Designing a minibinder against ATP synthase subunit delta

The target is ATP synthase subunit delta from an unclassified Chloroflexota bacterium, possibly one domain of it: MGRGISGRRHAQAVFRIALESDQLDRWQTDLVTMATVLQDAEIVSFLENPKVSMERKRDLLRRALGGIKPAAMNLAYLLVAKKRLRMVPSLVAEYRRLVYAHKGIVEADVVTAIPITDQEEERIGRDLAVITGKTVMLAATVDAEIMGGLVVKVGDKLMDGSVRTRLQELRRSLV

The starting binder has 69 residues: EDSEDEMLEMFDELEEEEEKEEDEEEDEEDEEEKDKKANRRLLLLIIYYIKYGPGAGISEAREFLAEVE

This is the structural model for those sequences.
Amino acid sequence: MGRGISGRRHAQAVFRIALESDQLDRWQTDLVTMATVLQDAEIVSFLENPKVSMERKRDLLRRALGGIKPAAMNLAYLLVAKKRLRMVPSLVAEYRRLVYAHKGIVEADVVTAIPITDQEEERIGRDLAVITGKTVMLAATVDAEIMGGLVVKVGDKLMDGSVRTRLQELRRSLV
Amino acid sequence: EDSEDEMLEMFDELEEEEEKEEDEEEDEEDEEEKDKKANRRLLLLIIYYIKYGPGAGISEAREFLAEVE
Repeated sequence: MGRGISGRRHAQAVFRIALESDQLDRWQTDLVTMATVLQDAEIVSFLENPKVSMERKRDLLRRALGGIKPAAMNLAYLLVAKKRLRMVPSLVAEYRRLVYAHKGIVEADVVTAIPITDQEEERIGRDLAVITGKTVMLAATVDAEIMGGLVVKVGDKLMDGSVRTRLQELRRSLV
Repeated sequence: EDSEDEMLEMFDELEEEEEKEEDEEEDEEDEEEKDKKANRRLLLLIIYYIKYGPGAGISEAREFLAEVE
């Protein structure tokens, strides 16, 4: 149904458990492991196959994810049983966001038309830290198809250095 | 397994209840309070399953939800 692929609620559940047990970092490691294993198309095909018993699916999970903690394994069981494996990327991203917010850290994604140097990346991160008042974890990617300049996304807020952003700045200066 | 099927049905029931409560909440000031109630029950069931696993009993899950309200 339309409640789709959002992992927000499950991430909140995991965050609460991890915070109560003081295992924020271990849970993050286990969630990343889960997401990595679930990039394997053969594993996902097996887990999503309605002809495979739930017990056989749990056996595969135990072999593929044997290094994660029991509670993280239970999360994997739940996601398979509810047919929510597509939720995992969103779950991991939202959990990371919650952990970072707890620590006063914000993620920023920078998309540029051409590669930027490490010095340029560091400067952008410092500027964003001043703007947000928080520690910034910056990830830079290149997309030659953006319309000029650069695009910056901080959290879920889009900061566009392209033509659209210039029009928005002009509009704000006229208000 | 029968107890796991009942647990999964409880998830479905709570998910459906949350959908109905969201449809009734169109005022931003009231949204936060109602979202917390519906979200809390489903959130608590997810927490319960993660802590105790697929073998957890439905009766114990209902008691868990009742204790934390």

The site is helical, with a nonpolar surface that includes target A13, I17, W27, L75 and L78, and charged residues including R9, E20, R58 and K82. The binder's first helix lies against target L78, A81 and K82, while its second runs from target R9 toward N74. All structures and binding effects described here are predicted by computation, and none is measured. Each candidate is made from, and compared with, the best design so far, called the parent. Edits always name binder residues.

1. E17->Q with L43->Y scores level with the parent. Binder position 17 has no steady target contact before or after. The larger Y43, on the second helix, keeps leucine's contacts with target Q12 and A13 and also reaches R9 and R16, without a predicted benefit.

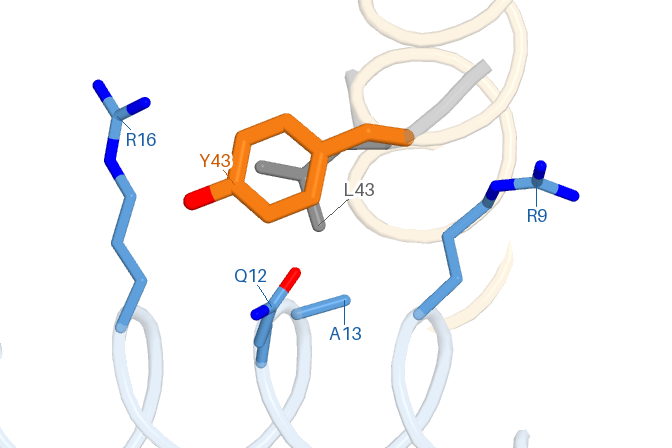
L43->Y beside target R9, Q12, A13 and R16, with the old side chain gray, the new one orange and target residues blue. These views use one predicted model apiece and draw its polar contacts as dashes; only those that persist from model to model count as bonds in the text.

2. Combining L43->Y, K51->R and Y52->H leaves the prediction about unchanged. Y43 again reaches target R16. R51 preserves the salt bridge to target E20 but loses lysine's packing against I17, and position 52 still only grazes target N74. Binder Y49 also loses contact with target Y77.

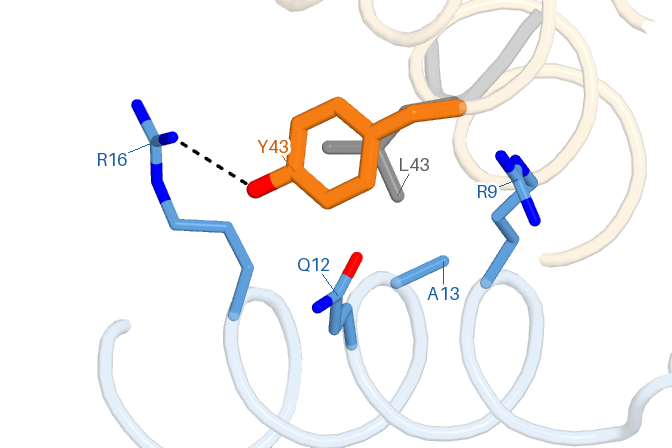
L43->Y with target R9, Q12, A13 and R16.

3. Y52->H alone makes no appreciable difference. Both rings merely brush target N74, which suggests that this position contributes little directly.

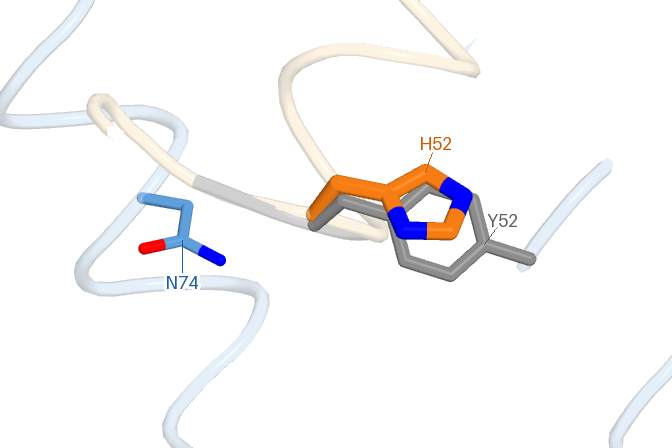
Y52->H next to target N74.

4. I47->V ties with the parent. Valine, one carbon smaller, gives up target R16 but still covers A13 and I17. These nonpolar contacts may be the ones that matter here.

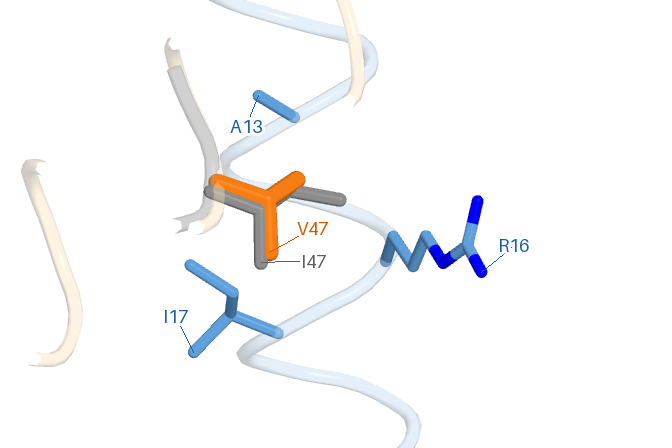
I47->V against target A13, R16 and I17.

5. E18->L, L43->D and Y49->F together come out about even. L18, on the first helix, loses the salt bridge to target R9, while D43 forms one in place of packing against Q12 and A13. Binder N39 adds a backbone hydrogen bond with R9, and F49 keeps target L78 but loses Y77. Gains and losses may cancel.

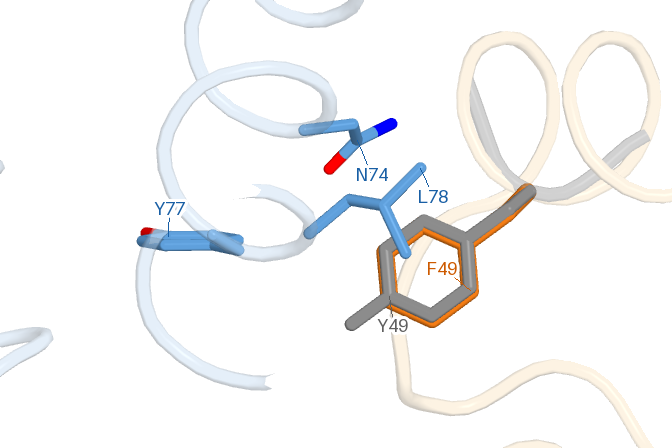
Y49->F near target N74, Y77 and L78.

6. With D12->Y, E18->W and Y49->W, the candidate again scores level. The first two edits remove salt bridges to target K82 and R9, and binder L8 loses its packing against K82. W49 retains target L78 and trades Y77 for N74, packing against it and hydrogen bonding to its backbone, which may offset the losses. The starting design is still the parent.

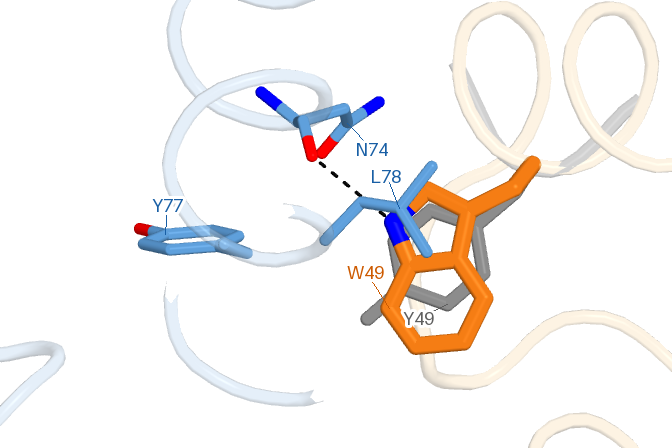
Y49->W among target N74, Y77 and L78.

7. E18->L with Y52->H comes out ahead in the prediction. Since Y52->H alone changed little, the difference points to L18, at least alongside H52. The contacts do not explain it: leucine gives up the salt bridge and scarcely meets target R9, while H52 stays marginal to N74. Both edits are carried forward.

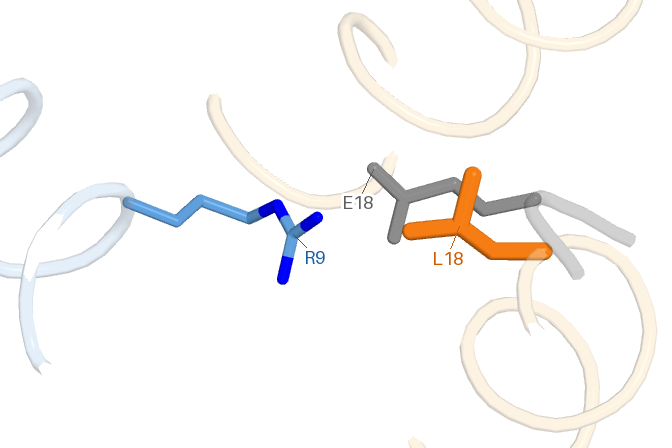
E18->L beside target R9.

8. E4->F scores below the parent and is dropped. Near the start of the first helix, glutamate pairs with target R58, whereas phenylalanine rests only on A81. That small nonpolar contact apparently does not repay the lost salt bridge.

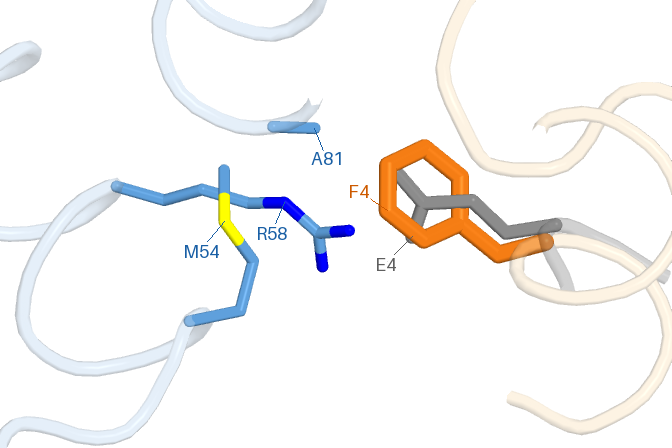
E4->F with target M54, R58 and A81.

9. The combination of D12->P, K51->L and G53->L falls far behind in the prediction. No reliable binding arrangement emerges, so the new contacts are unknown. The edits remove the charges that paired with target K82 and E20, put proline into a helix, and replace a flexible loop glycine near target N74. Any of these could be responsible.

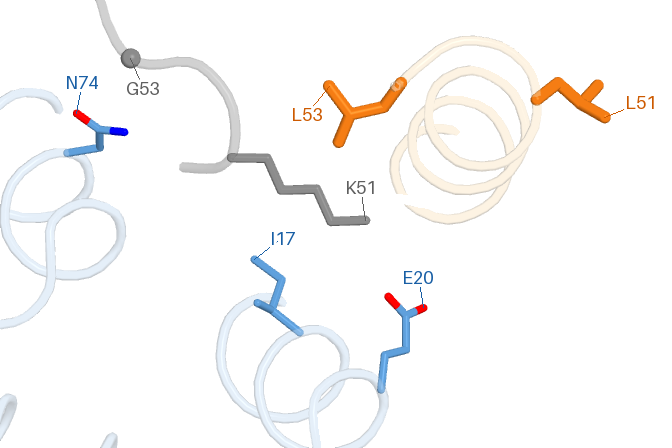
G53->L and K51->L laid onto the parent's pose, with target I17, E20 and N74.

10. E4->F, L43->Y and I46->T together score above the parent. F4 again gives up target R58, but now packs against M54 and Y77 as well as A81. Y43 covers target R9, Q12 and A13, as leucine does in this parent, and the smaller T46 keeps H10 and A13 while releasing R9. Binder Y49 gains packing against target N74 and a hydrogen bond to its backbone, although binder F11 and P54 lose target K82 and R58, respectively.

The fuller seating of F4 and Y49 may explain the contrast with candidate 8, but no single edit can be credited. All three pass into the new parent.

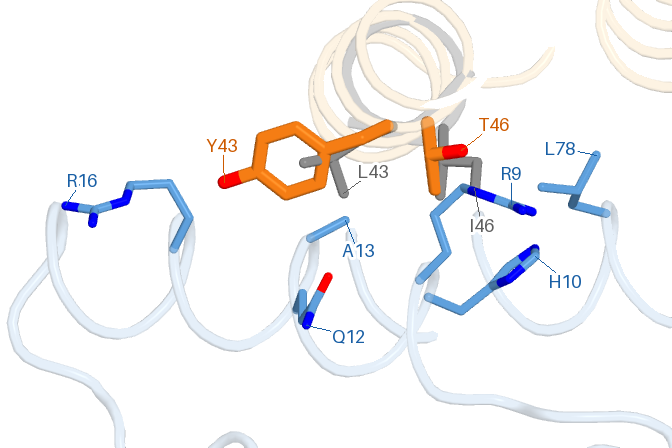
L43->Y and I46->T with target R9, H10, Q12, A13, R16 and L78.

11. Y49->F scores far below the parent. Removing just the hydroxyl leaves the ring on target L78 but costs both the hydrogen bond and the packing at N74. Binder F4 also loses target Y77. The hydroxyl seems to anchor this region, and candidate 5 may have tolerated the same edit because its parent had no such bond to lose.

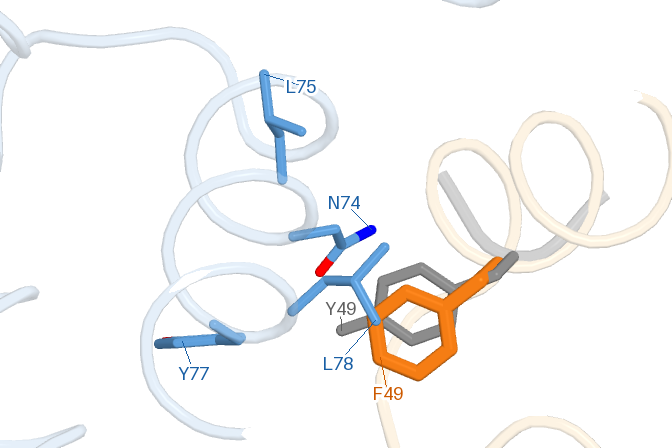
Y49->F beside target N74, L75, Y77 and L78.

12. V68->N comes out ahead in the prediction and is kept. Neither residue, near the end of the third helix, makes steady contact with the target, so the interface offers no explanation. An effect on the binder's own structure is possible.

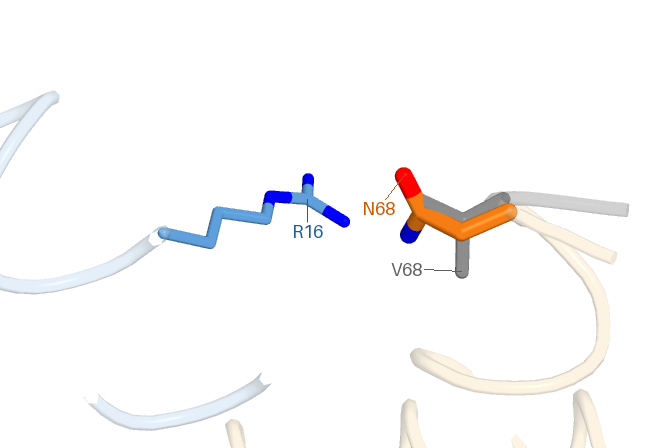
V68->N, shown with target R16.

13. I47->L with P54->R lands far behind, with no dependable model of the complex. In the parent, I47 fits against target A13, R16 and I17, and loop residue P54 against Y77. Leucine branches differently from isoleucine, and arginine replaces a rigid ring with a flexible, charged chain. Their effects cannot be separated.

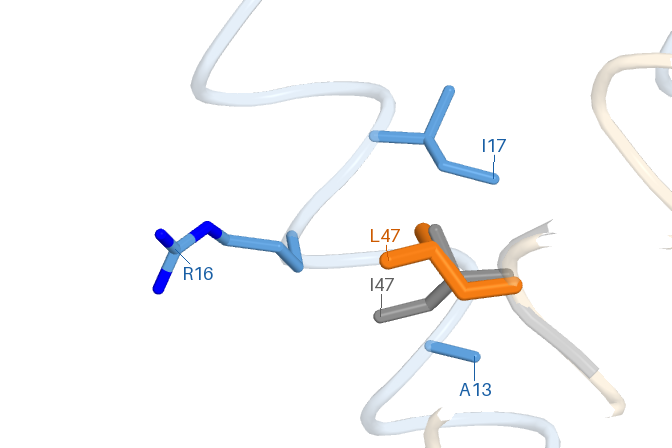
I47->L near target A13, R16 and I17.

14. A candidate carrying F4->D, L44->A and Y49->V scores far below the parent, and its placement on the target is uncertain. It removes the ring that covered target M54, Y77 and A81, along with the tyrosine that bonded to N74. L44 had no steady target contact, though shortening it could affect the binder's fold. Losing both aromatic residues is a plausible cause.

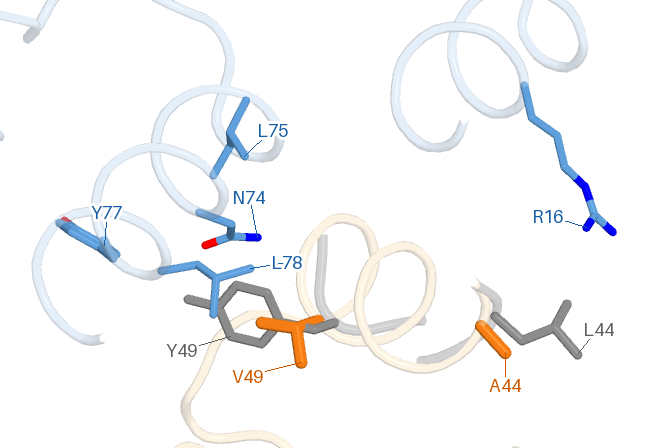
Y49->V and L44->A with target R16, N74, L75, Y77 and L78.

15. R41->M with Y49->F comes out behind in the prediction. Position 41 has no lasting target contact in either form. As in candidate 11, F49 keeps target L78 but loses N74, and binder F4 loses target Y77. The drop is smaller this time, for reasons the contacts do not reveal.

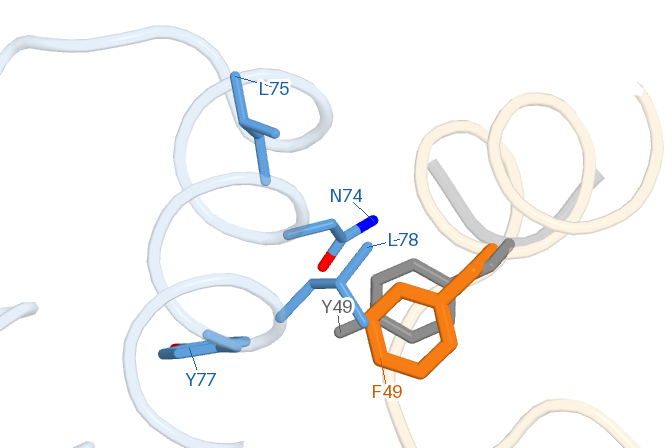
Y49->F alongside target N74, L75, Y77 and L78.

16. L42->W paired with Y49->L scores far below the parent. W42 adds target H10 to its contact with R9, but L49 holds only L78 and cannot donate a side-chain hydrogen bond to N74. Binder F4 loses target M54 and Y77, and binder L8 loses K82, while binder F11 and P54 regain K82 and R58. The pattern again suggests dependence on Y49, though W42 may contribute.

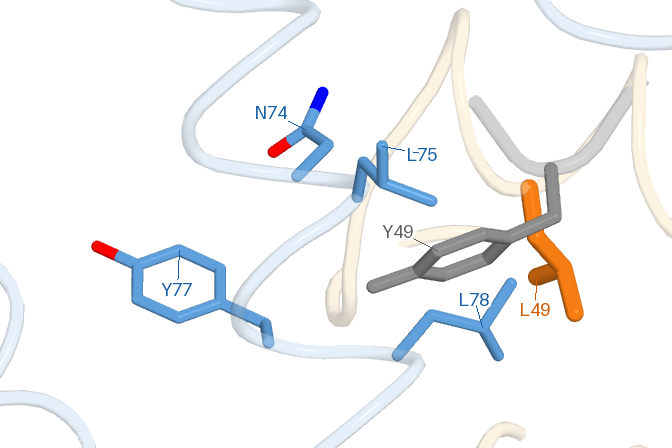
Y49->L with target N74, L75, Y77 and L78.

17. F4->A and E15->L put the candidate far behind in the prediction. Alanine is too short to keep target M54, Y77 and A81, and L15 replaces the salt bridge to target K82 with glancing contacts at K82 and R84. The unedited binder Y49 also loses its hold on target N74, and new contacts elsewhere, at target R9, R58 and K82, do not compensate. With candidate 11, this suggests that F4 and Y49 help position each other.

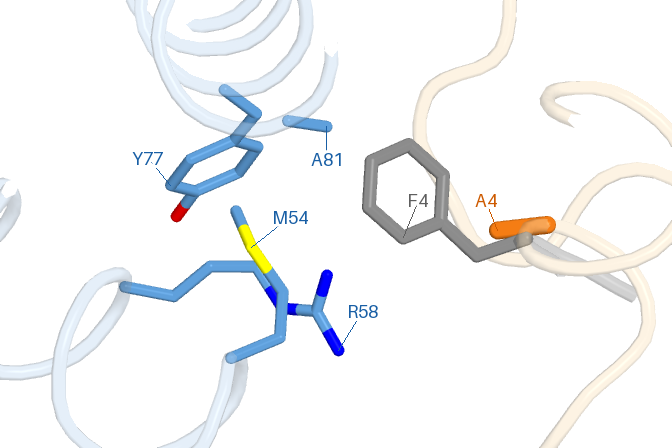
F4->A near target M54, R58, Y77 and A81.

The best design is candidate 12, which carries E4->F, E18->L, L43->Y, I46->T, Y52->H and V68->N. It comes out far ahead of the starting design in the prediction, with a confidently modelled interface. Its sequence is: EDSFDEMLEMFDELEEELEKEEDEEEDEEDEEEKDKKANRRLYLLTIYYIKHGPGAGISEAREFLAENE

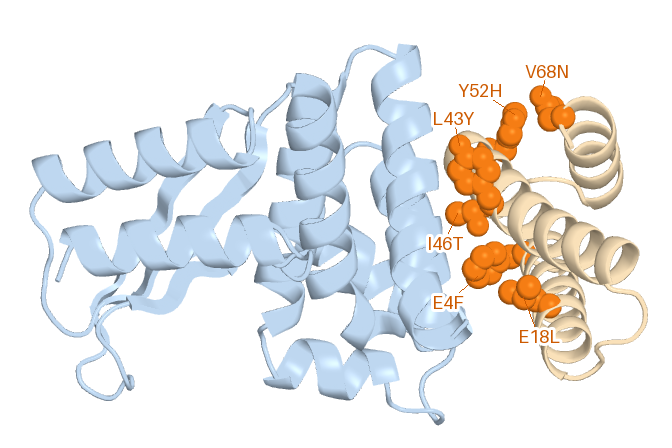
The final complex, with the target pale blue, the binder pale orange and side chains that differ from the start as orange spheres.

Against this target, the predictions favor a nonpolar interface secured by specific polar bonds. The clearest preference is for tyrosine at binder position 49, packing against target L78 and hydrogen bonding to the backbone of N74. Phenylalanine at binder position 4 is favored when it reaches target M54, Y77 and A81 together, a fit seen in the designs with Y43 and T46.

Along the second helix, binder L42, Y43, T46 and I47 cover the target surface from R9 to I17, with valine tolerated at 47 in the starting design. Binder I50, never edited, supplies a branched nonpolar side chain to target I17, W27, A71 and L75. On the first helix, nonpolar binder L8 and F11 meet target A81 and L78. The best model also keeps acidic binder D12 and E15 opposite target K82, and basic binder K51 opposite target E20, although none was edited alone. The salt bridge from position 18 appears dispensable, and N68 is favored without an evident interface role.

The predictions argue against removing the Y49 hydroxyl once its bond has formed, or introducing F4 without the accompanying edits. They also disfavor the combinations that shrink F4, put proline in the first helix, or replace loop residues G53 or P54, though the individual costs remain unresolved.